A nanobody against Arsenophonus TonB

The target is protein TonB from an unclassified Arsenophonus, and the sequence used may be just one domain of it. TonB proteins relay energy to transporters in the bacterial outer membrane.

Target sequence: MSKLASDDHVGVNNNQQTNQIASSSIAIDGPRALRIQHPDYPDRARKLGKEGYVNVLYDIDENGRVVNLEVVDSSPRGLFEREVKRAMNRWYYEKIPAKGLKKTFLFKIDGSINLS

Starting nanobody: QVQLVESGGGSVQAGGSLRLSCAASGRRVSIYDIAWFRQAPGKERENVAVISWVGGSTYYAESVKGRFTISRDNAKNTVYLQMNSLKPEDTAVYYCAARFLSNPDYDDPSNWDYWGQGTQVTVSS

Backbone model:
Amino acid sequence: MSKLASDDHVGVNNNQQTNQIASSSIAIDGPRALRIQHPDYPDRARKLGKEGYVNVLYDIDENGRVVNLEVVDSSPRGLFEREVKRAMNRWYYEKIPAKGLKKTFLFKIDGSINLS
Amino acid sequence: QVQLVESGGGSVQAGGSLRLSCAASGRRVSIYDIAWFRQAPGKERENVAVISWVGGSTYYAESVKGRFTISRDNAKNTVYLQMNSLKPEDTAVYYCAARFLSNPDYDDPSNWDYWGQGTQVTVSS
């Protein structure tokens, strides 16, 4: 069973107290990620102090590659999606096909881009 | 971002039935876990039922098991809570909630990202 990844230390902008978690993995026997590239923070968003999120749905094919990647929700719209797609197109997983995987990317100015 | 609006609340005699609806907009309801919570005056908000986005698995609180049924109609982008054999202790404001990432803990409201405004259900003796 994979350990549930807790989010990063900043706890998360405690203003919400509920924003962490990444239980991107409820301990299941799906493919593990073998190489993950984090998205870059877009320069314009950083300069303007914009924070946000991107929620994606995707599958893993028999070659361990991300396929059928769909941005299903994001805010602000249009600001972070490209960097998420660029990063995920380079991800590599175990060669165990899987459907319906989800990730949330949090873009926070004073910390990092958090994956869940 | 998904927006949720509840409807179908009202007053009913004990033993009666109501069906609540949670209409989603902005995003497809099928990609979220959806829950119903309720809050009676002076009490904490408590989970009543959950329908998982994967496979449509359901969970029910012990107090409503066998009487309430949660279901999802993806074509109408709506989740329902059918409440049968209602009791006065079911009186509460009922809220629909959604979350994008699944979590084994259904009960903690902080694990739910989006909330409707609630609909009142009153069950009289």

The site on TonB lies mostly on strands, where Y53, V56, L57 and V72 mix with polar N55 and T104, acidic E70 and D73, and basic K102 and K103. Loops add residues such as K3 and D8. Numbering runs sequentially along each chain and follows no antibody scheme. Every structure and binding effect described here is computed, not measured.

Each mutant is compared with the baseline, the best design so far. Below, target residues are labelled as TonB's, and all others belong to the nanobody.

1. With I31L in CDR1 and Y114V in CDR3, predicted affinity is essentially unchanged. One swap reshapes an aliphatic side chain and the other removes an aromatic ring. Neither the starting design nor the mutant can be placed reliably on TonB, so there are no contacts to interpret. The start remains the baseline.

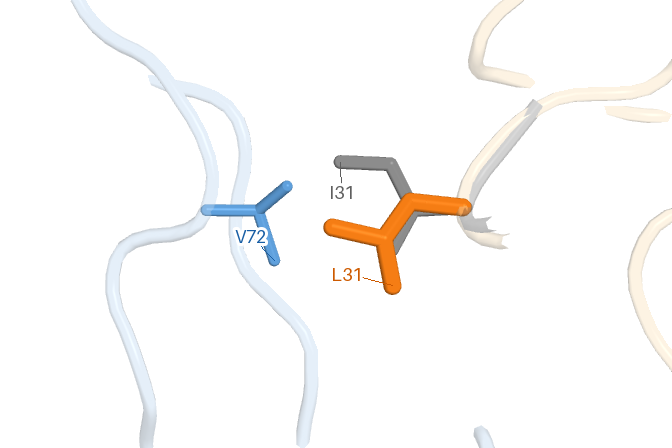
I31L near TonB V72, with the old binder laid onto the new pose (old side chain gray, new one orange, target residues blue). Each close-up shows one of several predicted models, with close polar atoms joined by dashes; the text follows the consensus of the predictions, so the two can differ.

2. The mutant pairing L101Y with Y114L, both in CDR3, is predicted to bind more weakly. In effect, a leucine and a tyrosine trade places. The binding mode is still undefined, which leaves the loss unexplained, and both swaps are dropped.

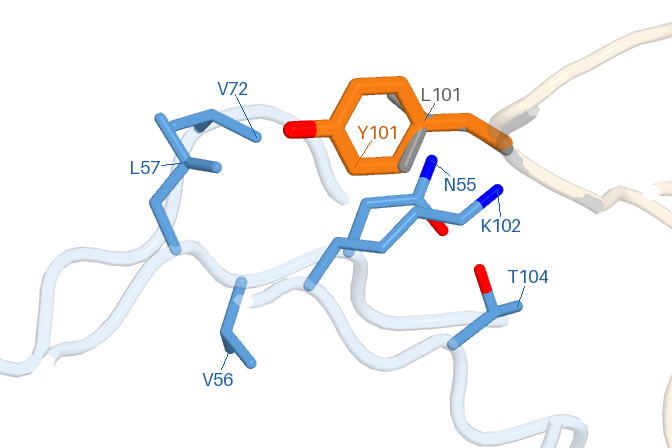
L101Y near TonB N55, K102 and T104, with the old binder superposed on the new pose.

3. R27T in CDR1 and S102P in CDR3 bring a large predicted gain. A well-defined pose appears, in which T27 only grazes TonB V72 and P102 makes no lasting contact. Such sparse contacts hardly account for the gain. Proline may stiffen CDR3, or threonine may fit where the long arginine did not, but the two effects cannot be separated. Both swaps enter the baseline.

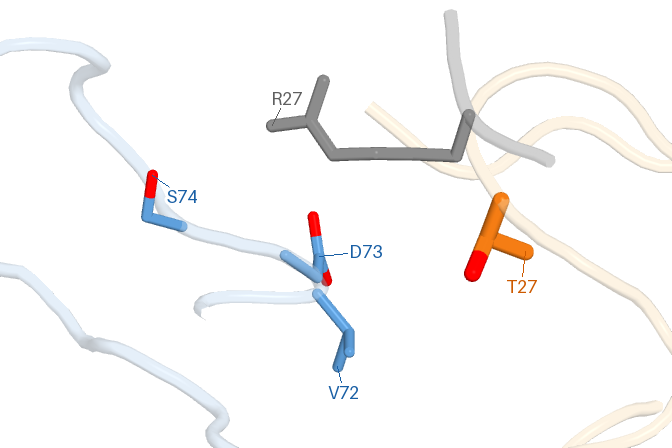
R27T beside TonB V72, D73 and S74.

4. When Y32V in CDR1 is combined with L101F, predicted affinity falls steeply. In the baseline, Y32 brushes TonB V72, D73 and K102, while L101 rests against that same lysine. The mutant has no dependable pose. The ring at 32 may support the loops, or phenylalanine may fit poorly at 101, and neither swap is kept.

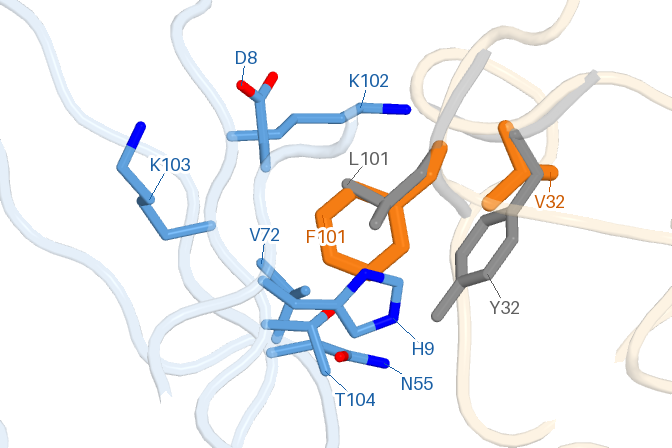
L101F and Y32V laid onto the earlier pose, near TonB H9, V72 and K102.

5. R28S, in CDR1, causes a large predicted loss. R28 forms a salt bridge with TonB E70, whereas S28 makes no persistent contact with the target. Serine probably lacks both the reach and the charge to engage the carboxylate. Arginine stays.

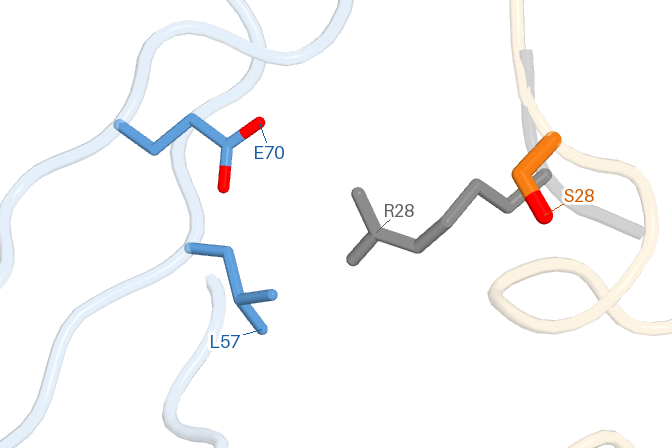
R28S with TonB L57 and E70.

6. The CDR3 mutant carrying F100G and P102I is predicted to bind far more weakly. F100 lies against TonB N55, V56, V72 and K102, and its backbone hydrogen-bonds to that lysine, while P102 has no stable partner. After the swaps, the pose becomes uncertain. Removing the ring is a plausible cause, although adding glycine and losing proline could also loosen the loop. The baseline stands.

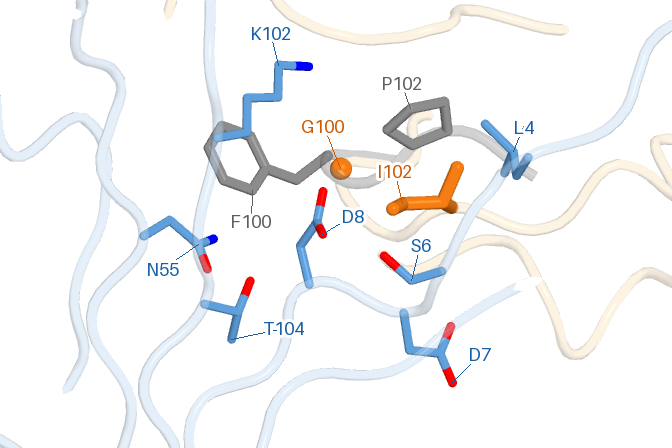
F100G and P102I laid onto the earlier pose, near TonB D8, N55, K102 and T104.

7. Predicted affinity falls with L101E and Y114F. Where L101 leaned on TonB K102, E101 hydrogen-bonds to TonB T104 and S116. F114 packs against TonB Y53 but gives up the tyrosine's hydrogen bonds to TonB Y53 and D73, and the pose shifts. The new bonds may not repay the cost of stripping water from a carboxylate, though either swap could contribute. The pair is set aside.

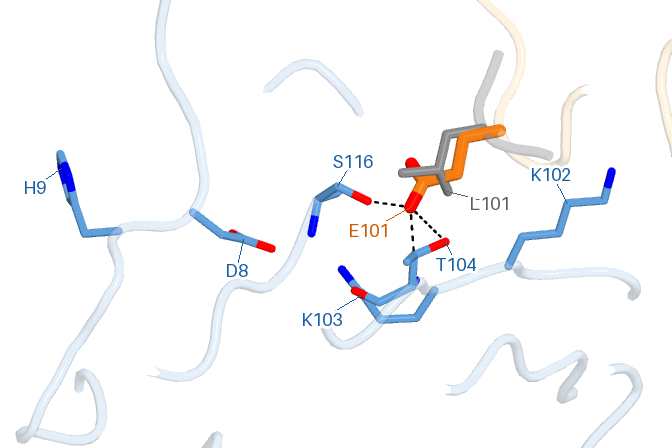
L101E among TonB D8, K102, T104 and S116.

8. I34M in CDR1 and N111D in CDR3 leave predicted affinity about level. Neither position engages the target consistently, before or after. Y114 loses its hydrogen bond to TonB Y53 at no evident cost, which suggests that this bond matters little. Neither swap is retained.

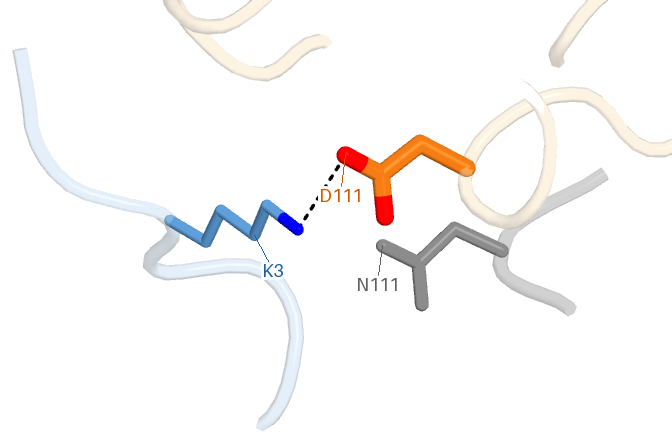
N111D with TonB K3.

9. T27H produces a predicted loss. Threonine only skims TonB V72, whereas histidine packs against it and hydrogen-bonds to its backbone. The pose also moves, bringing L101 against TonB K103 and breaking the bond from Y114 to TonB Y53. The larger side chain may gain local contact at the expense of the overall fit. T27 remains.

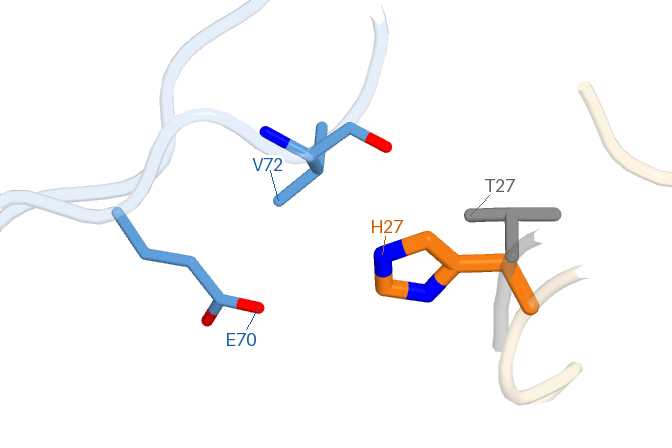
T27H beside TonB E70 and V72.

10. With L101H, predicted affinity rises. Leucine packs only against TonB K102, but histidine reaches TonB D8, H9, K102, K103 and T104, hydrogen-bonding to the threonine and to the aspartate's backbone. A compact ring that can both pack and form hydrogen bonds seems to suit this polar patch. Elsewhere, T27 gains a hydrogen bond to the backbone of TonB V72, and Y114 loses its bond to TonB Y53. This mutant becomes the baseline.

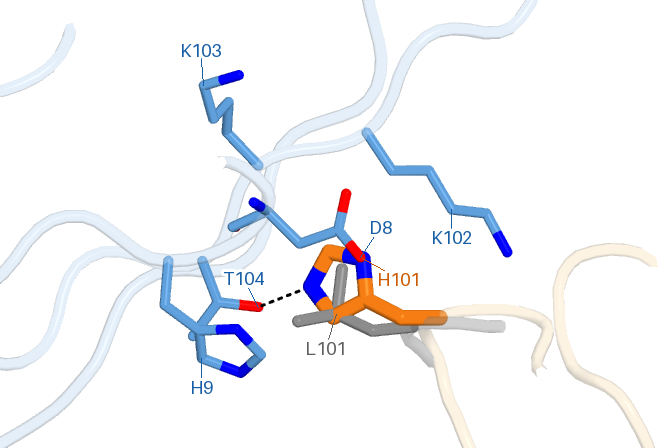
L101H among TonB D8, H9, K102, K103 and T104.

11. N103S, in CDR3, makes no appreciable difference to predicted binding. Asparagine has no regular contact and serine merely brushes TonB K3, so the position appears peripheral. N103 is kept.

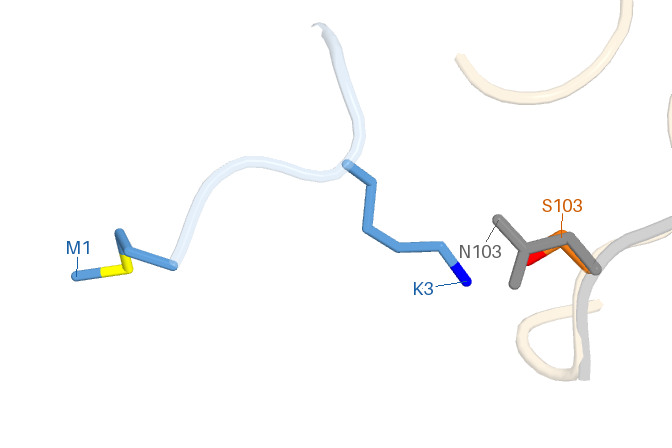
N103S near TonB M1 and K3.

12. The mutant with I31V and Y114F is predicted to bind more tightly. V31 preserves the isoleucine's packing against TonB V72 and its backbone hydrogen bond to TonB K102. Y114, which in this baseline hydrogen-bonds to TonB N55 and D73, gives way to a phenylalanine resting on TonB Y53. Aromatic packing may be worth more here than those bonds, but the smaller residue at 31 could also help. Both swaps are carried forward.

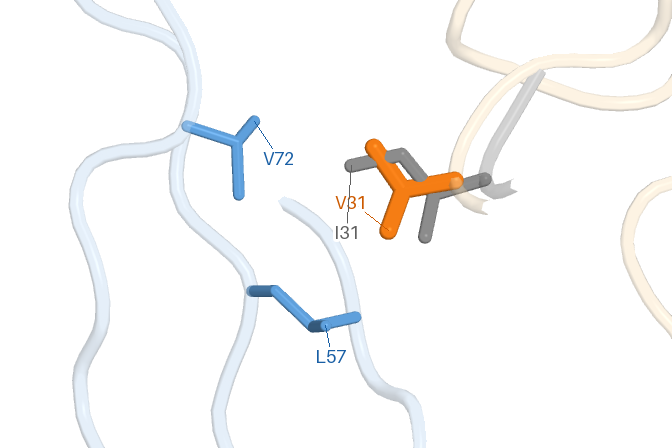
I31V beside TonB L57 and V72.

13. After R28H, predicted affinity falls sharply. The baseline has the salt bridge to TonB E70, while the mutant cannot be placed with confidence. Histidine is shorter than arginine and mostly neutral, so this result, like that for serine, points to a need for a long, positive side chain. R28 is retained.

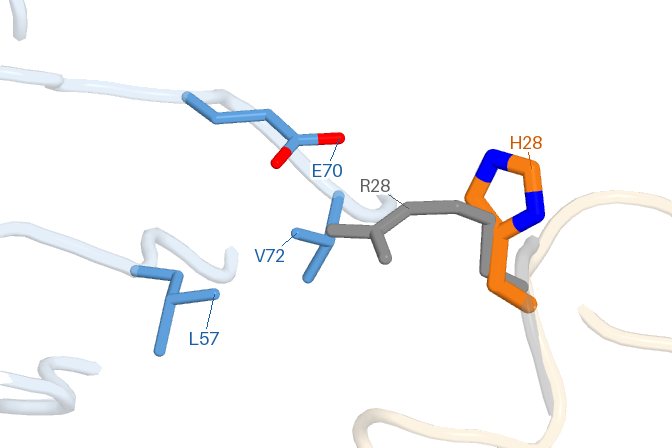
R28H laid onto the earlier pose, near TonB L57, E70 and V72.

14. Y32F leaves predicted affinity much as it was. Tyrosine lightly touches TonB N55, V72, D73 and K102, and phenylalanine grazes only the aspartate. The backbone of Q1 also loses its hydrogen bond to TonB D73. The hydroxyl appears dispensable, but without a gain the baseline keeps Y32.

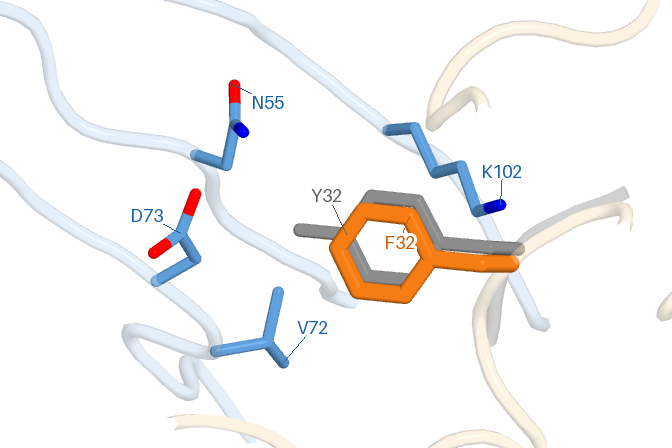
Y32F with TonB N55, V72, D73 and K102.

15. Y32N together with N111Q gives a large predicted loss. Y32 makes only glancing contacts and N111 just reaches TonB K3, yet the mutant has no reliable pose. Both mutants that remove the ring at 32 fare badly while phenylalanine is tolerated, which suggests a role in shaping the loops. Each carries a second swap, however, so this remains tentative. The baseline is unchanged.

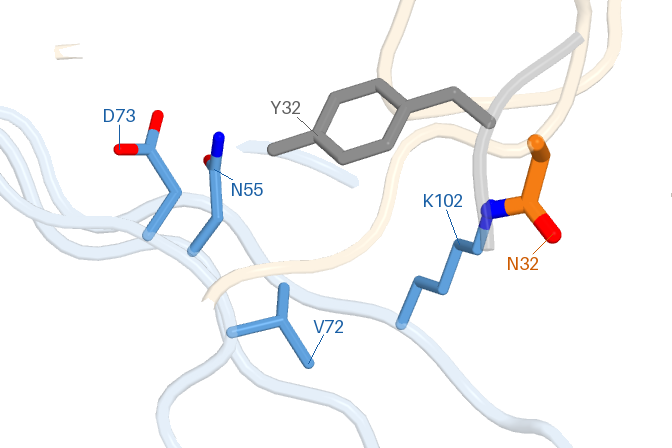
Y32N laid onto the earlier pose, near TonB N55, V72, D73 and K102.

16. The T27L mutant is predicted to bind much more weakly. T27 hydrogen-bonds to the backbone of TonB V72, whereas leucine finds no lasting contact. Q1 loses its backbone bond to TonB D73, V2 its packing against that residue, and F114 its packing against TonB Y53. As with histidine, a larger side chain here seems to disturb the wider fit. Threonine stays.

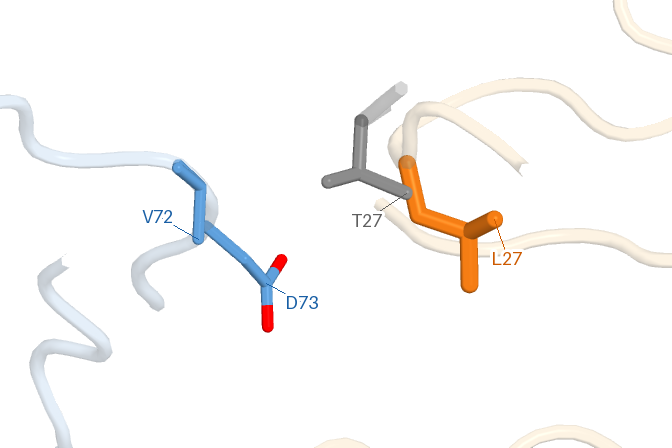
T27L beside TonB V72 and D73.

The best design overall is mutant 12, which carries R27T, I31V, L101H, S102P and Y114F. It has a confidently modelled interface and is predicted to bind far more tightly than the start.

Final nanobody: QVQLVESGGGSVQAGGSLRLSCAASGTRVSVYDIAWFRQAPGKERENVAVISWVGGSTYYAESVKGRFTISRDNAKNTVYLQMNSLKPEDTAVYYCAARFHPNPDYDDPSNWDFWGQGTQVTVSS

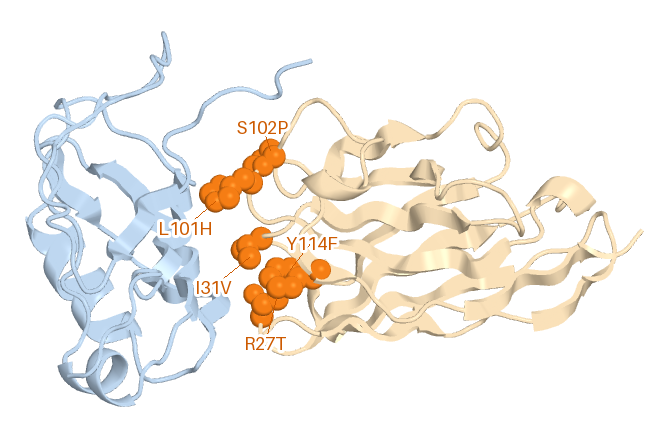
The final complex, with TonB pale blue, the nanobody pale orange and the side chains that differ from the start as orange spheres.

The predictions favor a binder that covers TonB's strands with hydrophobic side chains and meets the neighboring polar groups precisely. F100 lies on TonB N55, V56, V72 and K102, V31 adds packing on TonB V72, and both hydrogen-bond through their backbones to TonB K102. W53 in CDR2 covers TonB L57, G100 and K102, and framework residues Q1 and V2 meet TonB D73, although no mutant tests these positions.

Around this core, the favored side chains are arginine at 28 for TonB E70, a small polar threonine at 27 for the backbone of TonB V72, and histidine at 101 for the patch around TonB T104. Valine at 31, proline at 102 and phenylalanine at 114, against TonB Y53, are supported only through paired swaps, and an aromatic ring at 32 looks worth keeping. The predictions argue against shorter, neutral residues at 28, larger ones at 27 and, less certainly, glycine at 100 or glutamate, phenylalanine or tyrosine at 101. Added hydrogen bonds alone are a poor guide, since they accompany a predicted loss in the mutants whose pose shifts.